Target: Transcriptional regulatory / C terminal family protein, from Synechococcales (possibly one domain of it)

Target sequence: MLGPLALQPGQTVALVRGHPLELTPKEALLLEQLLRARGASCRKSELLHACADGRRVVGEDALRAQMRNLRQKLTAAGCDPNLIETVYGHGCRLHASATD

Starting binder: SKKLKRILKLIYKLAKKYAKEIKKKFDADEADVGISLGKDHVSVSFFLYFKKKNFYMIFVLSIPLEKILNEKQVKITMEEIYQYIVKNIEKHLQ

This is the structural model for those sequences.
Amino acid sequence: MLGPLALQPGQTVALVRGHPLELTPKEALLLEQLLRARGASCRKSELLHACADGRRVVGEDALRAQMRNLRQKLTAAGCDPNLIETVYGHGCRLHASATD
Amino acid sequence: SKKLKRILKLIYKLAKKYAKEIKKKFDADEADVGISLGKDHVSVSFFLYFKKKNFYMIFVLSIPLEKILNEKQVKITMEEIYQYIVKNIEKHLQ
């Protein structure tokens, strides 16, 4: 069983099954955006905006690298490798969105 | 298959029931659920937000198909999932 993953808004330390996982500021902002969406897809533009934190930091190639790094850290900490899912043509989401 | 669709509906129904119970028990502001079917498992997700404590918590729980062959097994498995979630929330809020 995978989880829990917990994060306080504005923090750079997530908890994976109670164990701390250090994130860079950009990684933490991306994870927070995905968590706020509660399984809904986050568009690429929304993810770029979330990383900005008051300044333009990230082009599309940099966003892809940040997402890759975030995935690697979460997987190494024990999360499902598919936890962050690419939704082709739209963006990314946390796995298993709400269904009707 | 028709049987699998019925099992998935029951899992989702129980997940939604437990999300409501979690929301009440822990005074959560948001408790959403999701379900997806994999090759050899079903994934159930709980998305929780606690405004007063200011944190997000997500559980992604993979259930092997051999643990959900019938409604009795589904109910047992989902109760175990519920207890696991409750225990972890209590530990975190402690």

All structures and outcomes here are computed predictions, with no experimental check.

## Step 1: position 43

Problem: Does Ser43→Ala give the binder better predicted affinity than the starting design has?

Solution: No, about equal. Serine grazes target His95 and alanine grazes Ala96, so the hydroxyl seems to add little here. The starting design remains the parent.

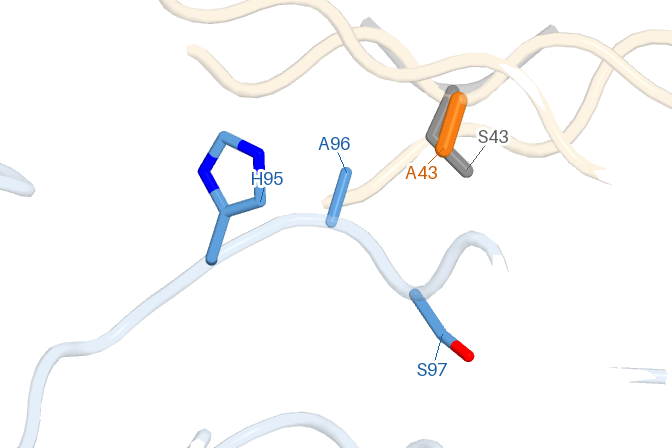
Ser43→Ala (old side chain gray, new orange) beside target His95, Ala96 and Ser97 (blue). The close-ups each come from a single predicted structure, whose polar contacts are dashed; the text counts only contacts that most of the models share.

## Step 2: positions 34 and 41

Problem: Is Gly34→Leu/His41→Lys predicted to be the better binder?

Solution: Yes, and it becomes the parent. Gly34 only skims target residues 96–98, whereas leucine rests against Gly39 and His95. Lys41 reaches target Ala98, where histidine had no lasting contact. Binder Ser45 gains a hydrogen bond to target His95, though binder Ile58 leaves target Leu94. Fuller packing may explain the gain, but neither mutation is tested alone.

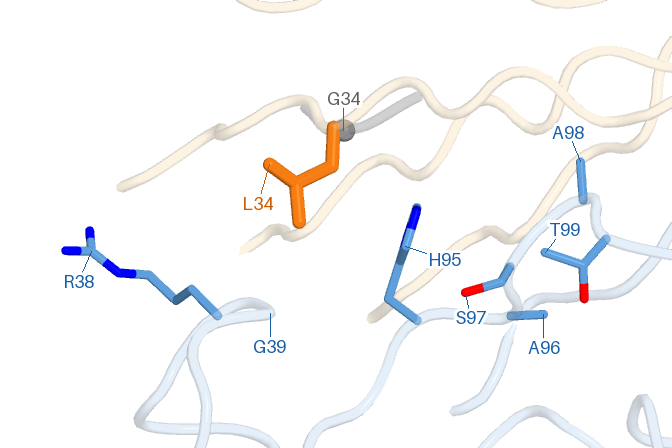
Gly34→Leu near target Gly39, His95 and Ala96.

## Step 3: position 58

Problem: Is Ile58→Lys predicted to harm or help the complex?

Solution: It is very harmful, and the parent stays. Ile58, in the binder's third strand, meets target Leu5 through both its side chain and a backbone hydrogen bond. With lysine, no reliable complex emerges, probably because a charge is costly among the target's leucines.

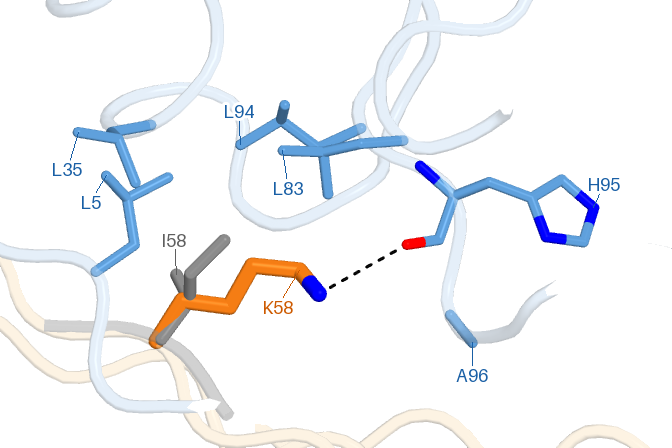
Ile58→Lys among target Leu5, Leu35 and Leu94.

## Step 4: positions 30 and 56

Problem: Would Glu30→Arg/Tyr56→Glu be worth keeping?

Solution: No, predicted binding declines sharply. Glu30 forms a salt bridge with target Arg38, while Tyr56 pairs with the Leu7 backbone, lies against Pro9, Leu35 and Arg36, and hydrogen-bonds to Arg36. The variant cannot be placed with confidence. Repulsion between arginines, loss of the ring, or both could be responsible.

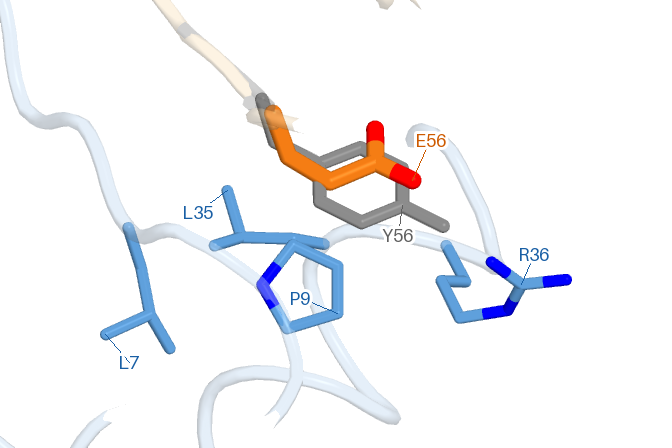
Tyr56→Glu beside target Leu7, Pro9, Leu35 and Arg36.

## Step 5: positions 32 and 55

Problem: True or false: Asp32→Phe/Phe55→Leu would outperform the parent in predicted binding.

Solution: False, they roughly tie, and the parent stays. Phe32 still touches target Arg38 but loses aspartate's salt bridge. Leu55 extends phenylalanine's contact with target Gln8 to Ala6 and Leu7. Losses and gains may cancel.

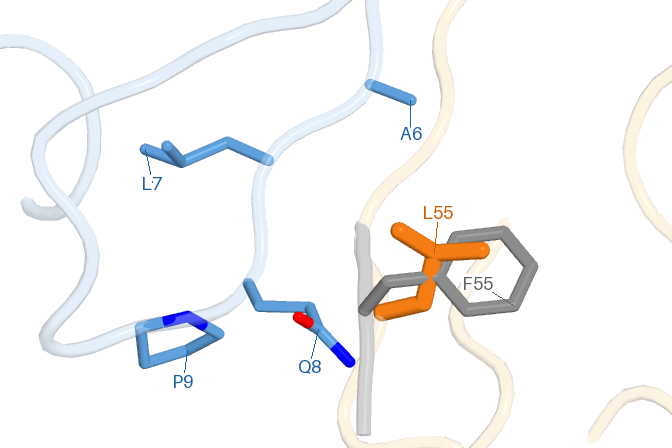
Phe55→Leu along target Ala6, Leu7 and Gln8.

## Step 6: position 60

Problem: Does Val60→Pro enhance modelled binding?

Solution: Yes, and it becomes the parent. Valine's backbone hydrogen bond to target Leu2 disappears, and proline, which has no amide hydrogen, settles against Leu83. Binder Lys41 gains a salt bridge with target Asp80, binder Ile58 regains target Leu94, and binder Tyr84 bonds to the target's Leu2 backbone. Together these plausibly outweigh the lost bond.

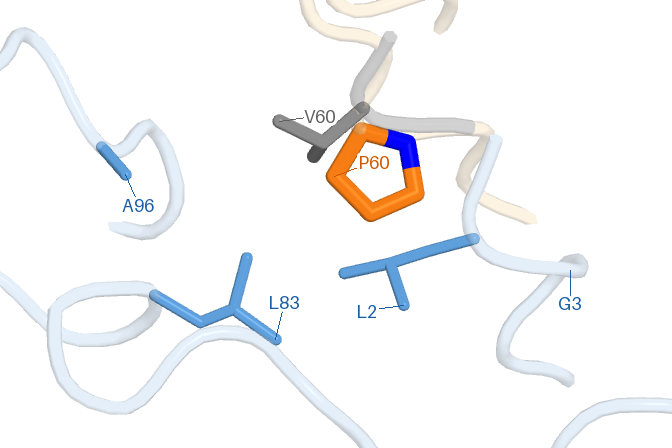
Val60→Pro near target Leu2 and Leu83.

## Step 7: positions 59 and 60

Problem: Does Phe59→Thr/Pro60→Phe give better predicted affinity than the parent has?

Solution: No, far poorer, so it is dropped. Threonine only brushes target Leu2 and Pro4, whereas Phe59 sat against Pro4. Phe60 keeps the Leu83 contact, restores the Leu2 backbone bond and adds contacts with Leu2, Asp80, His95 and Ala96. These additions apparently cannot offset losing the ring at 59, the proline, or both.

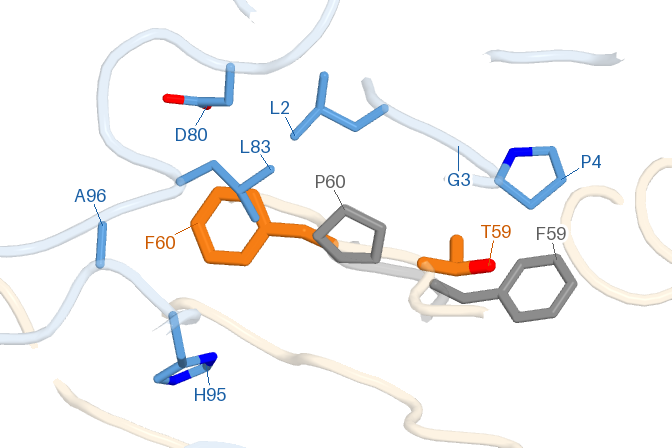
Phe59→Thr/Pro60→Phe near target Leu2, Pro4, Leu83 and His95.

## Step 8: positions 57 and 81

Problem: Is Met57→Phe/Ile81→Glu predicted to be the better binder?

Solution: No, it is predicted worse and is discarded. Position 57 trades target Pro4 for Ala6. In the binder's second helix, Glu81 keeps little of isoleucine's contact with target Met1, which binder Leu61 also leaves. Thinner nonpolar cover over the target's N-terminus may be the cost.

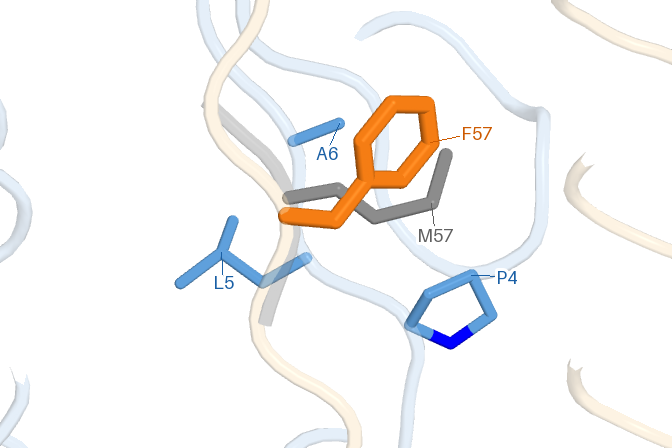
Met57→Phe beside target Pro4, Leu5 and Ala6.

## Step 9: positions 41 and 58

Problem: Is Lys41→Arg/Ile58→Leu predicted to harm or help the complex?

Solution: It helps, and becomes the parent. Arginine keeps the salt bridge with target Asp80. Leucine keeps the backbone bond to target Leu5 and the contacts with Leu5, Leu35 and Leu94. These unchanged contacts do not explain the gain, and either mutation could be its source.

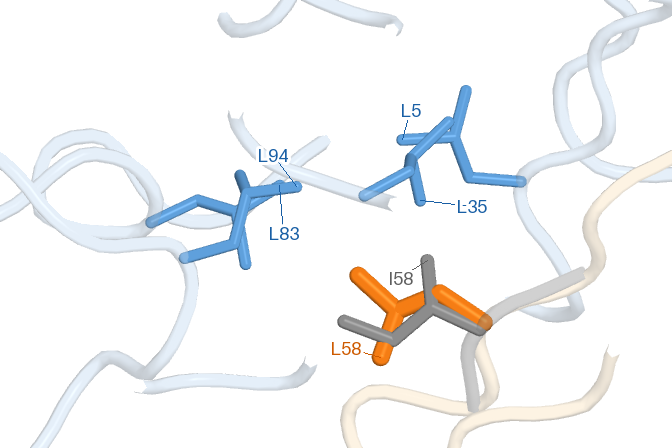
Ile58→Leu among target Leu5, Leu35 and Leu94.

## Step 10: positions 34 and 47

Problem: Would Leu34→Ala/Phe47→Leu be worth keeping?

Solution: No, predicted binding falls steeply. Position 34 shifts from target Gly39 and His95 to Ala96 and Ser97. Position 47 keeps target Arg38 but loses Gly39 and Leu94, and binder Leu58 loses target Leu35. Shrinking both side chains likely leaves this patch underfilled.

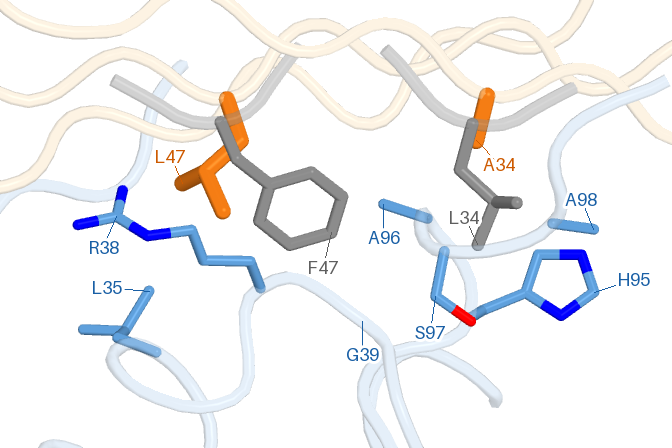
Leu34→Ala/Phe47→Leu near target Arg38, Gly39 and His95.

## Step 11: positions 56 and 59

Problem: True or false: Tyr56→Val/Phe59→Val would outperform the parent in predicted binding.

Solution: False, it falls far short and is dropped. No dependable binding arrangement is found. Valine suits strands, but is probably too small to replace tyrosine against target Pro9, Leu35 and Arg36, or phenylalanine against Pro4. Their separate effects are unknown.

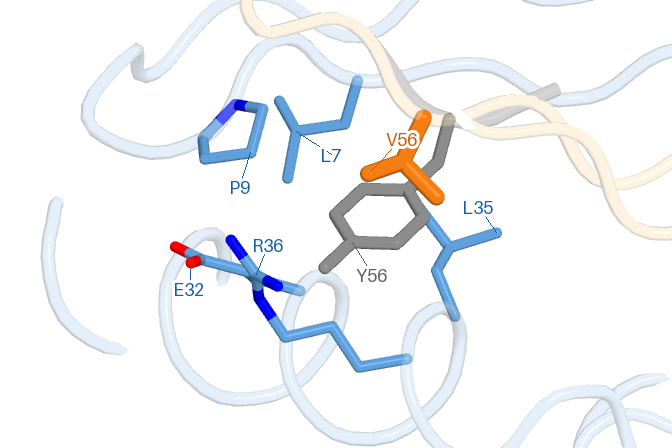
Tyr56→Val beside target Pro9, Leu35 and Arg36.

## Step 12: position 59

Problem: Does Phe59→Tyr enhance modelled binding?

Solution: No, it reduces it, and the parent stays. Both rings lie against target Pro4, though binder Glu30 loses its packing with target Arg38. The hydroxyl may be unwelcome, but the contacts give no clear reason.

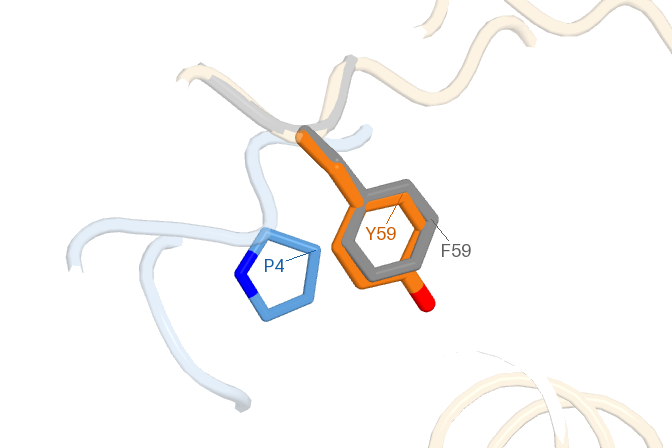
Phe59→Tyr beside target Pro4.

## Step 13: position 37

Problem: Does Leu37→Val give better predicted affinity than the parent has?

Solution: No, about equal, so leucine stays. Leu37, in the first strand, only grazes target Ala98 and Asp100. Valine makes a backbone hydrogen bond with target Thr99, but this link to the target's tail appears to count for little.

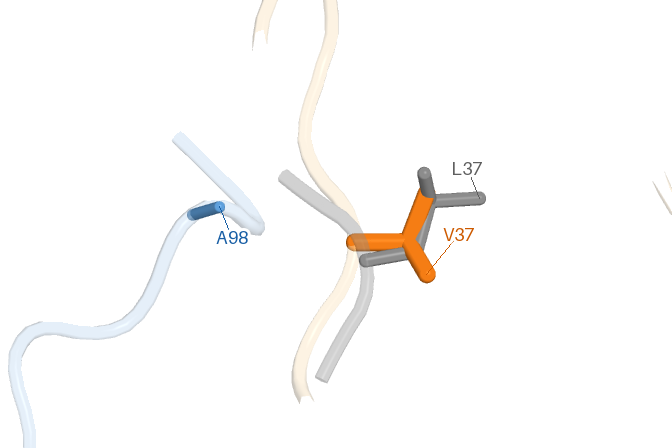
Leu37→Val near target Ala98.

## Step 14: position 47

Problem: Is Phe47→Gln predicted to be the better binder?

Solution: No, it is predicted much worse and is rejected. Glutamine keeps target Arg38 and hydrogen-bonds to the Gly39 backbone, but gives up packing with Gly39 and Leu94. Binder Ser45 loses its bond to target His95, and binder Leu58 loses target Leu35. As step 10 also suggests, this second-strand site seems to need a broad nonpolar ring.

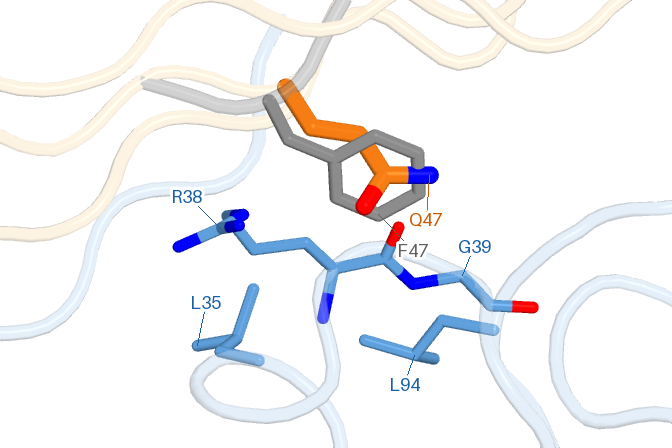
Phe47→Gln near target Arg38, Gly39 and Leu94.

## Step 15: positions 37 and 57

Problem: Is Leu37→Trp/Met57→Phe predicted to harm or help the complex?

Solution: It is harmful, and the parent stays. Tryptophan, like leucine, hardly reaches target Ala98. Phe57 keeps target Pro4 and adds Ala6, while binder Asp40 comes near target Asp100, a possible repulsion. Both variants carrying Phe57 fare worse, though neither isolates it.

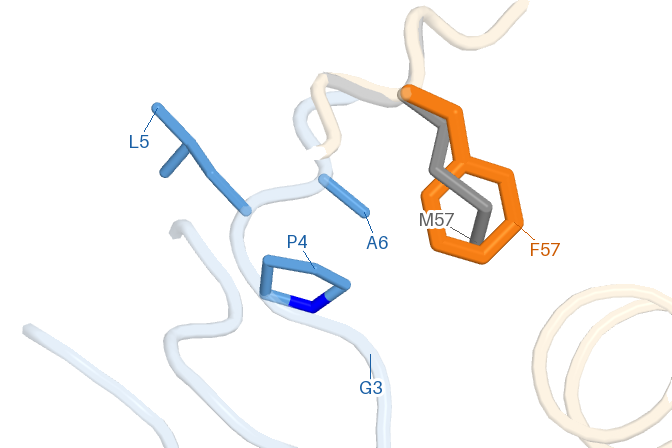
Met57→Phe beside target Pro4 and Ala6.

## Step 16: position 60

Problem: Would Pro60→Ser be worth keeping?

Solution: No, predicted binding declines. Serine recovers the backbone bond to target Leu2 but loses Leu83. The Val60 and Phe60 designs also have that bond and trail proline, suggesting that a compact, rigid ring against Leu83 matters more.

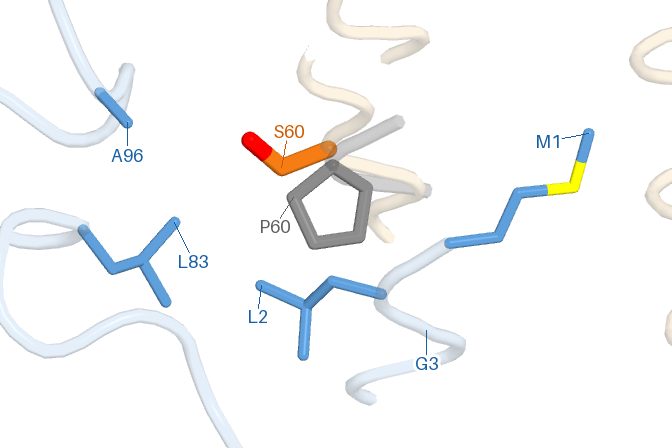
Pro60→Ser near target Leu2 and Leu83.

## What the target wants

The best design comes from step 9. It carries Gly34→Leu/His41→Arg/Ile58→Leu/Val60→Pro and is predicted to bind far better than the start, with a confidently modelled interface.

Final binder: SKKLKRILKLIYKLAKKYAKEIKKKFDADEADVLISLGKDRVSVSFFLYFKKKNFYMLFPLSIPLEKILNEKQVKITMEEIYQYIVKNIEKHLQ

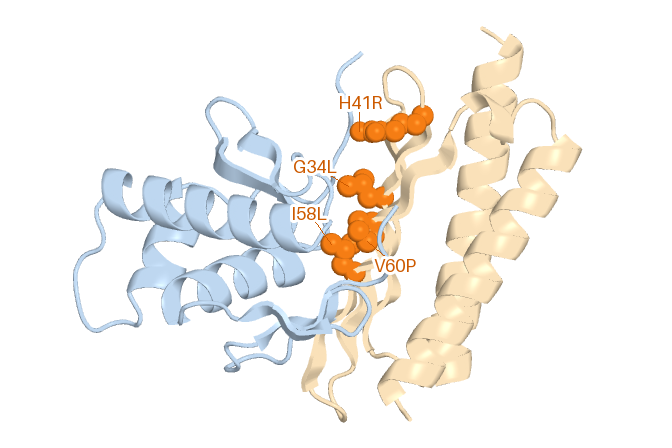
The final complex, with the target pale blue, the binder pale orange and side chains that differ from the start as orange spheres.

The predictions favor a binder strand that pairs with target Leu5 and Leu7 and presents largely nonpolar side chains: Tyr56 against target Pro9, Leu35 and Arg36, Met57 and Phe59 against Pro4, Leu58 among the leucines, and Pro60 against Leu83. On the neighbouring strands, they favor Phe47 over target Arg38, Gly39 and Leu94, and Leu34 against Gly39 and His95. Around this core, binder Glu30 and Asp32 pair with target Arg38, and binder Arg41 with target Asp80, although Asp32 may be replaceable. Binder positions 37, 43 and 55 tolerate some change.

The predictions disfavor lysine at 58, glutamine at 47, tyrosine at 59 and serine at 60. Paired mutations also caution against shrinking the rings at 47, 56 and 59, reversing the charge at 30, or putting phenylalanine at 57. A new hydrogen bond is not expected to repay lost nonpolar packing here.